# Nanobody variants against a Megasphaera YCII-related protein

The target is a YCII-related domain-containing protein from unclassified Megasphaera.

Target sequence: MFIVHEHINVAKIPVDQAEALYQKHADWFIRHFNQGHFVLGGPYVDIPDSGLFLANLPSREELDAVLSEDVYSKDDMASYEIHEFQVSMAATITPEV

Starting nanobody, numbered sequentially along the chain: QVQLVESGGGLVQAGGSLRLSCAASRSISDILIMGWYRQAPGKQRELVADINRGGSTRYADSVKGRFTIARDNAKNTAYLQMNSLKPEDTAVYYCNALTRPNLWGGLWGQGTQVTVSS

In silico complex, binder last:
Amino acid sequence: MFIVHEHINVAKIPVDQAEALYQKHADWFIRHFNQGHFVLGGPYVDIPDSGLFLANLPSREELDAVLSEDVYSKDDMASYEIHEFQVSMAATITPEV
Amino acid sequence: QVQLVESGGGLVQAGGSLRLSCAASRSISDILIMGWYRQAPGKQRELVADINRGGSTRYADSVKGRFTIARDNAKNTAYLQMNSLKPEDTAVYYCNALTRPNLWGGLWGQGTQVTVSS
Repeated sequence: MFIVHEHINVAKIPVDQAEALYQKHADWFIRHFNQGHFVLGGPYVDIPDSGLFLANLPSREELDAVLSEDVYSKDDMASYEIHEFQVSMAATITPEV
Repeated sequence: QVQLVESGGGLVQAGGSLRLSCAASRSISDILIMGWYRQAPGKQRELVADINRGGSTRYADSVKGRFTIARDNAKNTAYLQMNSLKPEDTAVYYCNALTRPNLWGGLWGQGTQVTVSS
């Protein structure tokens, strides 16, 4: 299991392409969530343009391949801090409404 | 905190029509993309349709020609007109809104059930 902290470098995002790139980024996240590769994620409430997600992938190499599909991985539009961890305890949660 | 409120779901016979609405619970100055996803039991959540501020649309191949998405930017409301409904369209329909760049997955409604009987 991997935890990924993602920061979006908003200044690097071309203003005239921001909506299109965001749509591709959101589509990428939703696709991998639906495939079971991402199992939890969301933006930080106290840090702008940043968030985390949990990746259920067999290796760092497979995680890096999945991250390379994120349009924000190009041109330094995002930075990623990655830690592999062993799941010791887990609970079922429902996203806040 | 902003929530999305879906309405217009229900039970309908095959060949019938429904119109879904999705509105923000309060005014938001800048919703970039609004749309619907759907999830049937045992299946993955899939994009049905979305629309950006300028009116550009995307549709799933399975609904093209039958569903039409529109938005009213003044009301922050999107509408999904679903015509020629099939039993395969039976699912929970979730409204989604991308309100600013860099939100993972955006805001989601609680979902509305659409059931199409044969």

All structures here are computed models, and the binding outcomes drawn from them are predictions, not measurements.

## The binder's loops and the target's helical face

Q: What is the effect of Leu98 to Ile in the binder's CDR3?

A: The variant ranks far higher than the start and becomes the best design so far. Leu98 rests against the target's Tyr22 and Ala26, whereas Ile98 keeps only Ala26. Both are hydrophobic, and the contacts do not explain the gain.

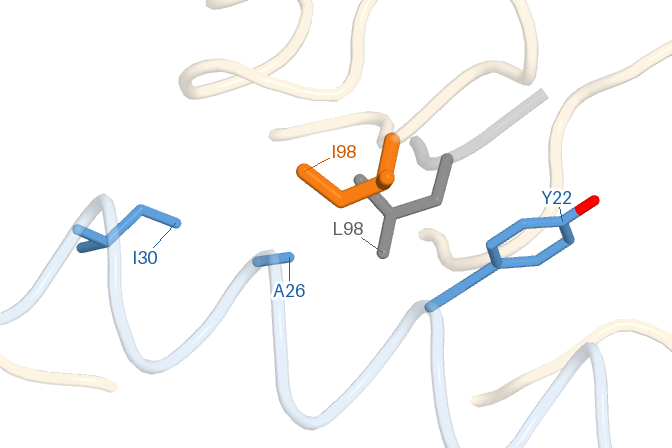
Leu98 to Ile by target Tyr22, Ala26 and Ile30, with the old side chain gray, the new one orange and target residues blue. Throughout, dashed lines are the polar contacts of just the one model drawn; the text follows the consensus of the predictions, so the two can differ.

Q: With Ile98 carried forward, how do Ile33 to Thr, Asp50 to Glu, Arg53 to Lys and Ile98 to Thr fare together?

A: Predicted binding is greatly reduced, and no reliable complex emerges. Threonine may be too polar to replace Ile33 against target Gln23 or Ile98 against Ala26. In CDR2, Lys53 keeps the charge that pairs with target Glu19, while Glu50 keeps a potentially repulsive charge near Asp27.

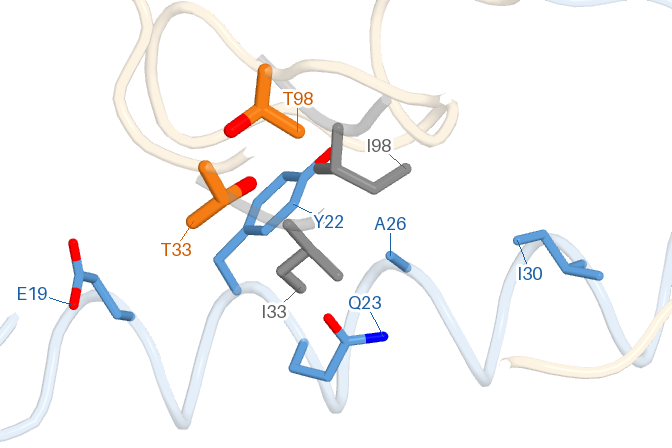
Ile98 to Thr and Ile33 to Thr, with target Glu19, Tyr22, Gln23, Ala26 and Ile30.

Q: What does Pro101 to Arg do in CDR3?

A: It ranks far worse. Pro101 only grazes target Pro43, and the variant cannot be placed with confidence. So slight a contact does not explain the drop.

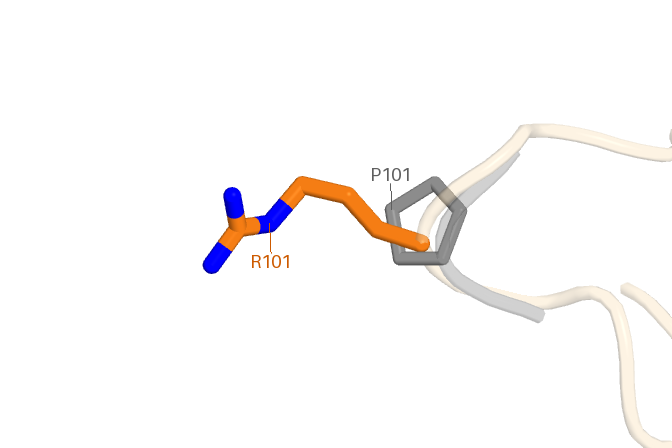
Pro101 to Arg, overlaid on the earlier pose, with no target residue close enough to draw.

Q: How does Ile31 to Phe in CDR1 compare?

A: The predicted effect is strongly negative, and the binding position becomes uncertain. Ile31 has no consistent contact with the target, so the cause is unclear.

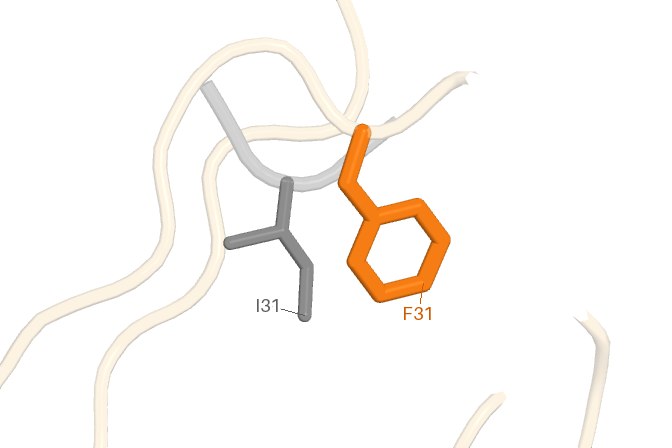
Ile31 to Phe, with no target residue near enough to show.

## CDR3 and the target's strands

Q: What follows from Trp104 to Leu?

A: The variant ranks far lower. Trp104 hydrogen-bonds to target Glu6 and lies against Ile8, Phe29, Gly42, Pro43, Ser50, Gly51 and Phe53. Leucine loses Glu6, Ile8, Pro43 and Ser50, while gaining Leu52 and a backbone hydrogen bond to His25.

The binder shifts, giving up the Asn102 contact with target Pro43 and the Leu103 bond to His25. New contacts from Ile33, Ile98 and Pro101 do not compensate. The pocket probably favors tryptophan's broad ring and its NH donor.

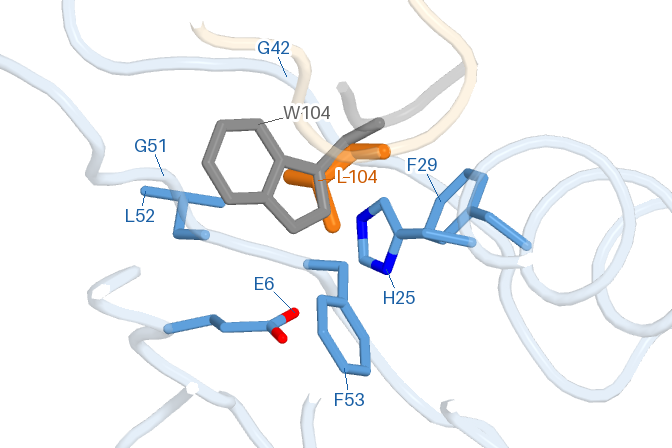
Trp104 to Leu among target Glu6, His25, Phe29, Gly42, Gly51, Leu52 and Phe53.

## Across the three binding loops

Q: How do Leu32 to His, Asn52 to Ser, Ile98 to Glu and Leu103 to Asn rank?

A: They rank far worse, with no dependable model of the complex. Beforehand, Leu32 meets target Tyr22, Asn52 brushes Glu19, Ile98 meets Ala26 and Leu103's backbone bonds to His25. Three hydrophobic side chains turn polar, and burying a charge beside Ala26 could be especially costly.

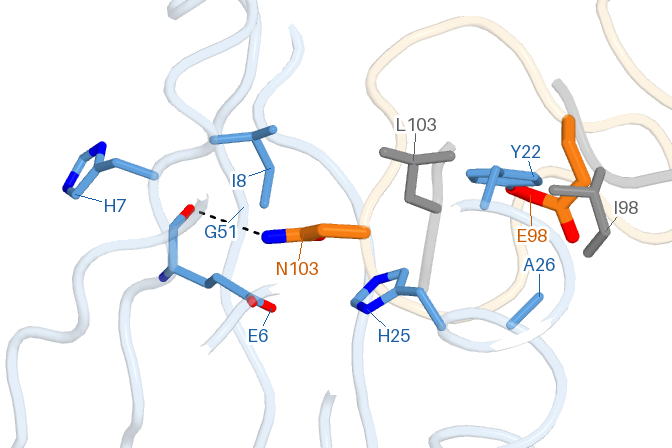
Leu103 to Asn and Ile98 to Glu near target Ile8, Tyr22, His25 and Ala26.

Q: What about Ile33 to Gly, Asn52 to Phe, Arg58 to Asn and Asn96 to Ser?

A: The set is predicted to be very harmful, leaving the binder's placement unresolved. It removes the side chains of Ile33 and Arg58, which both touch target Gln23, along with Arg58's salt bridge to Asp27. Those losses may matter more than the faint contacts of Asn52 with Glu19 and Asn96 with Ile30.

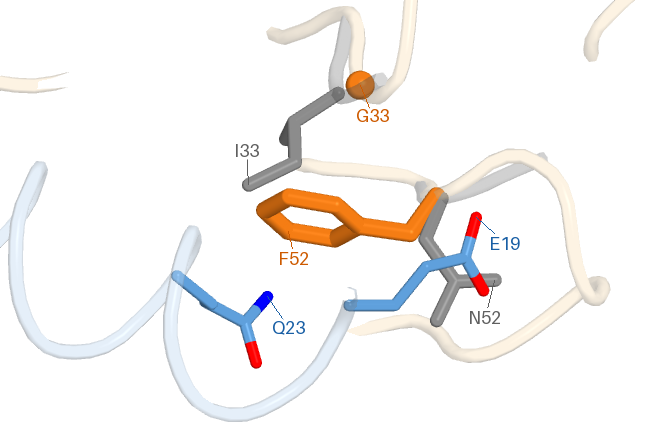
Asn52 to Phe and Ile33 to Gly, overlaid on the earlier pose by target Glu19 and Gln23.

Q: What happens with Ile33 to Thr, Arg53 to Ser, Pro101 to Arg and Asn102 to Met?

A: The variant ranks lower. Thr33 adds a hydrogen bond to target Gln23, but binder Arg58 no longer packs there. Ser53 trades the Glu19 salt bridge for a hydrogen bond, plausibly a weaker link. Positions 101 and 102 keep their contact with target Pro43. Arg101 is less damaging in this company than alone, suggesting that its effect depends on context.

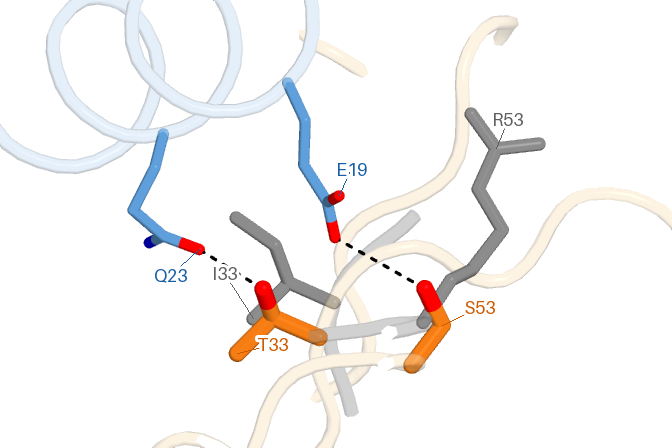
Ile33 to Thr and Arg53 to Ser beside target Glu19 and Gln23.

Q: How do Leu32 to Ala, Ile33 to Leu, Arg53 to Asn and Arg100 to Lys perform?

A: Predicted binding is sharply reduced, and the model settles on no clear arrangement. Ala32 offers target Tyr22 less surface, and Asn53 cannot form the Glu19 salt bridge. The mutations at 33, against Gln23, and 100, skimming Val10 and Tyr22, are chemically milder but cannot be judged separately.

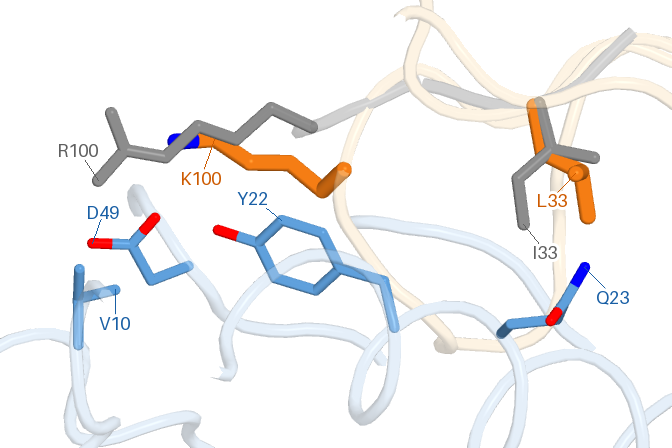
Arg100 to Lys and Ile33 to Leu, overlaid on the earlier pose with target Val10, Tyr22, Gln23 and Asp49.

Q: What is the result of Asp50 to Phe, Arg58 to Gly, Asn102 to Ser and Gly105 to Phe?

A: This variant ranks far lower and lacks a trustworthy pose. Removing Asp50 could relieve repulsion from target Asp27, but Arg58's salt bridge to that residue goes too. Ser102 offers Pro43 a smaller side chain, and Phe105 may crowd Phe29 and Ile30, which glycine only grazes.

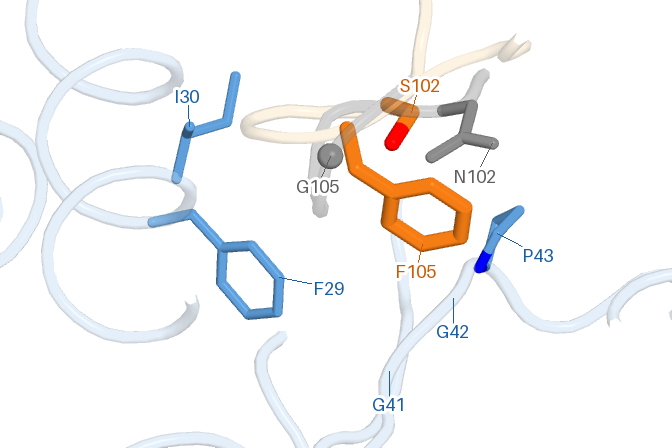
Gly105 to Phe and Asn102 to Ser, overlaid on the earlier pose near target Phe29, Ile30 and Pro43.

Q: How do Leu32 to Lys, Asn52 to Glu, Gly54 to Gln and Trp104 to Leu compare?

A: The predicted effect is strongly negative. Position 32 leaves target Tyr22 for Glu19, Glu52 brings a like charge near Glu19, and Gln54 remains marginal there. Leu104 again loses the Glu6 hydrogen bond and part of the pocket, although Leu103 gains target Ile8. Since Leu104 ranks far worse alone, it could account for much of the drop.

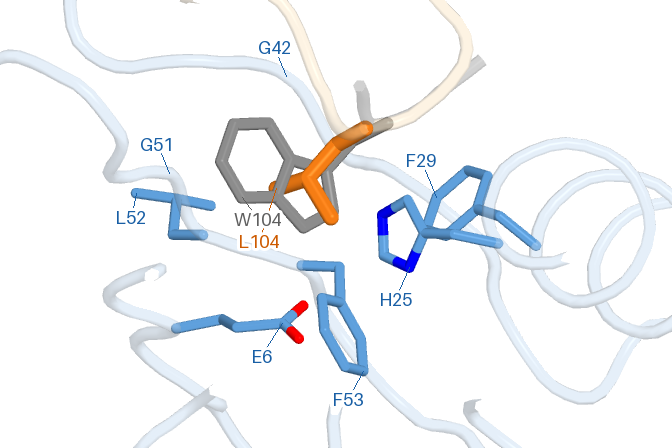
Trp104 to Leu with target Glu6, His25, Phe29, Gly42, Gly51, Leu52 and Phe53.

## The middle of CDR3 and its neighbors

Q: What comes of Asp50 to Gly, Asn102 to Ala, Leu103 to Tyr and Trp104 to Pro?

A: They rank far worse, with no convincing complex. Gly50 removes the charge near target Asp27, but the other mutations rewrite the stretch that meets Pro43, His25 and the pocket. Proline can neither fill tryptophan's space nor donate its bond to Glu6, making it a likely contributor.

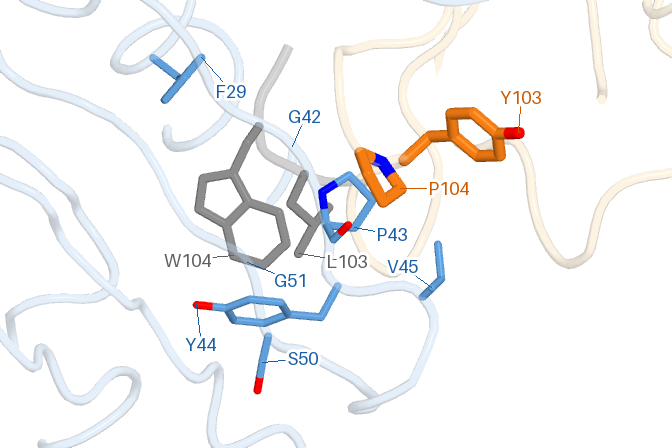
Trp104 to Pro and Leu103 to Tyr, overlaid on the earlier pose near target Phe29, Gly42, Pro43 and Gly51.

Q: How do Ile33 to Lys, Arg100 to Phe, Asn102 to Gln and Leu103 to Thr fare?

A: Predicted binding is much reduced, and the docking is uncertain. Lys33 puts a charge where isoleucine meets target Gln23. The CDR3 mutations alter residues by Tyr22, Pro43 and His25, so keeping Trp104 appears insufficient when these other positions change.

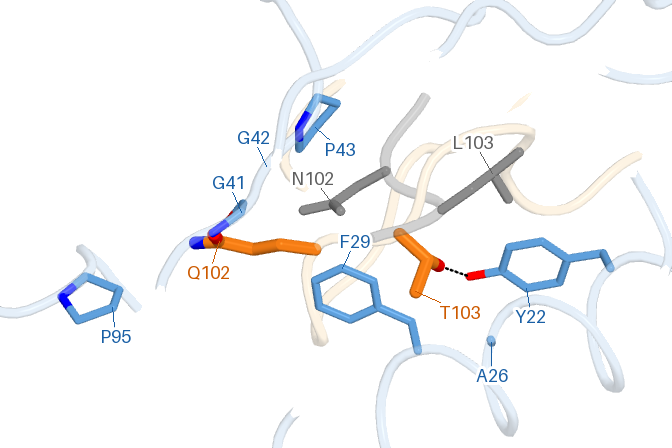
Leu103 to Thr and Asn102 to Gln near target Tyr22, Ala26, Phe29 and Pro43.

Q: What do Leu32 to Val, Arg58 to Tyr, Arg100 to Ser and Leu103 to Trp do?

A: The combination ranks far lower, and its pose is unreliable. Val32 and Ser100 shorten side chains near target Tyr22, and Tyr58 gives up the Asp27 salt bridge. Bulky Trp103 might also disturb the backbone bond to His25.

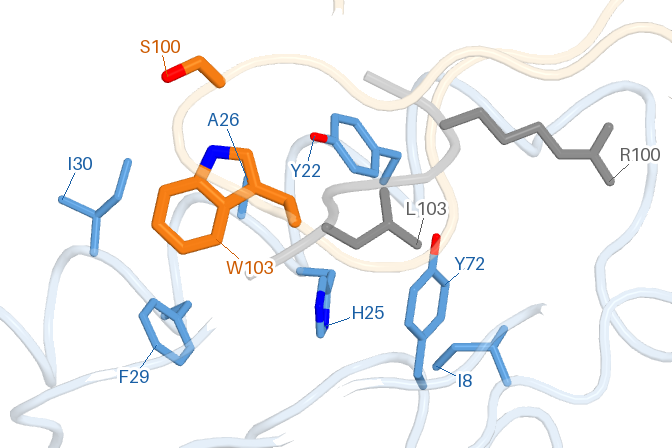
Leu103 to Trp and Arg100 to Ser near target Ile8, Tyr22, His25 and Phe29.

## The surface around target Tyr22

Q: What is the effect of Leu32 to Phe alone?

A: It is predicted to be very harmful. Leucine sits against target Tyr22, while the phenylalanine variant has no well-defined placement. A rigid ring may fit this spot less easily than an aliphatic side chain.

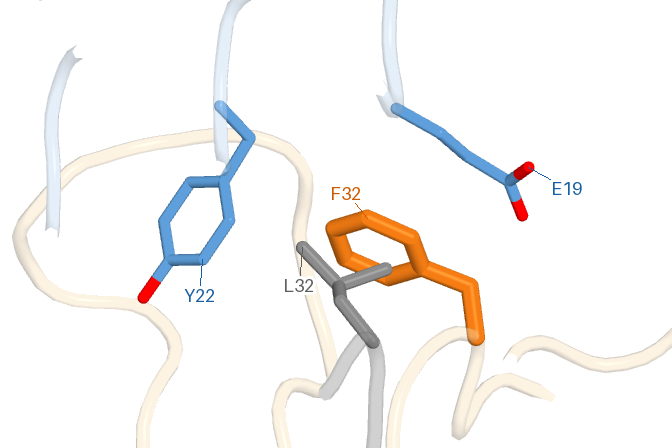
Leu32 to Phe beside target Glu19 and Tyr22.

Q: How do Ile31 to Phe, Leu32 to Ile, Ile33 to Thr and Ile98 to Leu rank together?

A: The variant ranks higher and becomes the best design so far, carrying all four mutations forward. Ile32 reaches target Glu19 as well as Tyr22, Thr33 keeps Gln23, and Leu98 extends from Ala26 to Tyr22 and Gln23. Phe31 still makes no steady contact.

The backbones of binder Thr99 and Asn102 gain hydrogen bonds to target Tyr22, and Arg53 packs against Glu19, though Trp104 loses Ile8. A closer fit to the helical face may explain the gain, but no single mutation can be credited. Phe31 alone ranks far worse, and Leu98 reverses an earlier improvement, so context evidently matters.

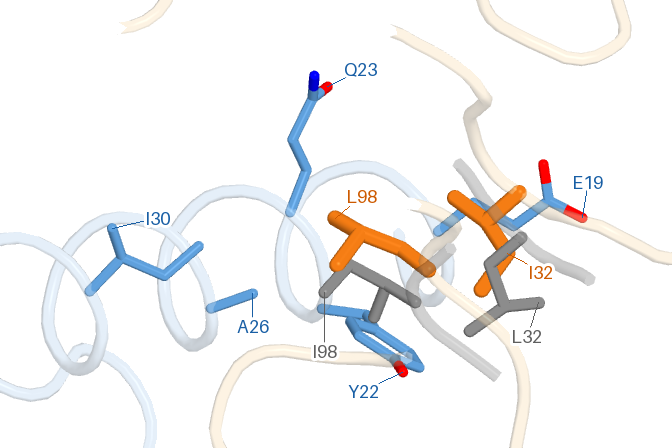
Ile98 to Leu and Leu32 to Ile with target Glu19, Tyr22, Gln23, Ala26 and Ile30.

Q: On this new background, what does Leu98 to Met do?

A: It ranks far worse. Methionine keeps target Tyr22 and Ala26 but exchanges Gln23 for Ile30. Its flexible, unbranched chain may fit less snugly than leucine or isoleucine.

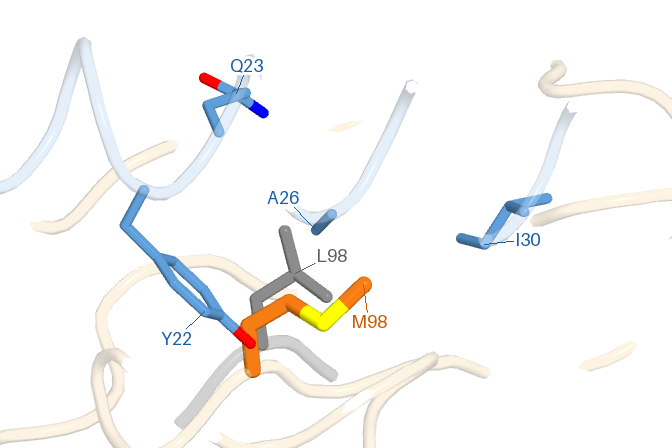
Leu98 to Met by target Tyr22, Gln23, Ala26 and Ile30.

Q: What happens with Pro101 to Gly?

A: Predicted binding is essentially unchanged, and Pro101 is retained. Either residue only brushes target Pro43. Binder Trp104 gains Ile8 and His25, while Leu103 loses Ile8 and Thr99 and Asn102 lose their bonds to Tyr22. These changes may offset one another.

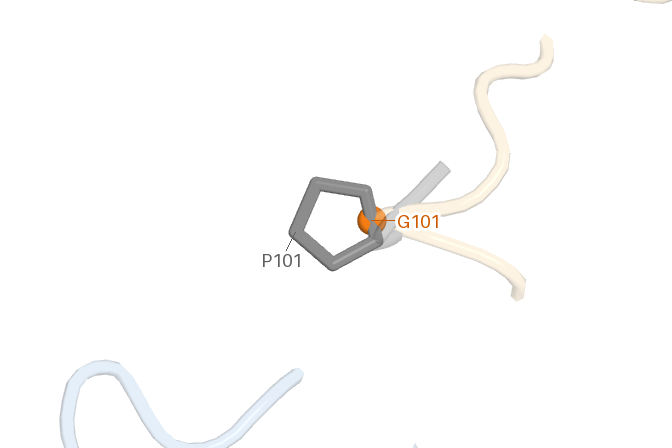
Pro101 to Gly, with no target residue close enough to draw.

## The whole interface

The overall best design differs from the start by Ile31 to Phe, Leu32 to Ile and Ile33 to Thr, with Leu98 restored. It ranks far higher than the start, and its interface is modeled with confidence.

Final sequence: QVQLVESGGGLVQAGGSLRLSCAASRSISDFITMGWYRQAPGKQRELVADINRGGSTRYADSVKGRFTIARDNAKNTAYLQMNSLKPEDTAVYYCNALTRPNLWGGLWGQGTQVTVSS

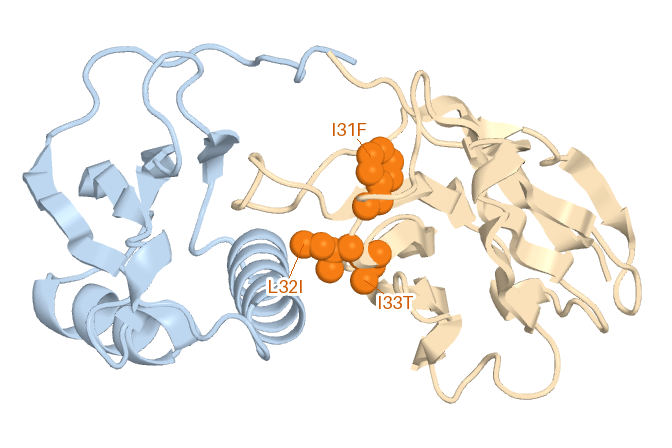
The final complex, with the target pale blue, the binder pale orange and side chains that differ from the start as orange spheres.

## What this target wants from a binder

The predictions favor tryptophan at binder position 104, filling the pocket around target Phe29 and Phe53 and hydrogen-bonding to Glu6. They also favor branched hydrophobic residues at 32 and 98, against Tyr22 and Ala26. The best arrangement combines Ile32 and Leu98 with Phe31 and Thr33, so the CDR1 mutations are best kept as a group.

The favored design pairs binder Arg53 and Arg58 with target Glu19 and Asp27, and bonds Asp50 to Gln23. The CDR3 backbone bonds to Tyr22 and His25. In the framework, Tyr37 and Trp108 cover target Ile30, Gln44 and Arg45 bond to Asn34, and Gln3 and Gln110 touch Val97, though none of these is varied here.

The predictions argue against Leu104, Phe32, Met98 and Arg101, each very harmful alone in the background tried. With less certainty, because the mutations come in groups, they also disfavor removing Arg53 or Arg58, placing an acid near target Glu19, and making binder position 32 or 98 polar.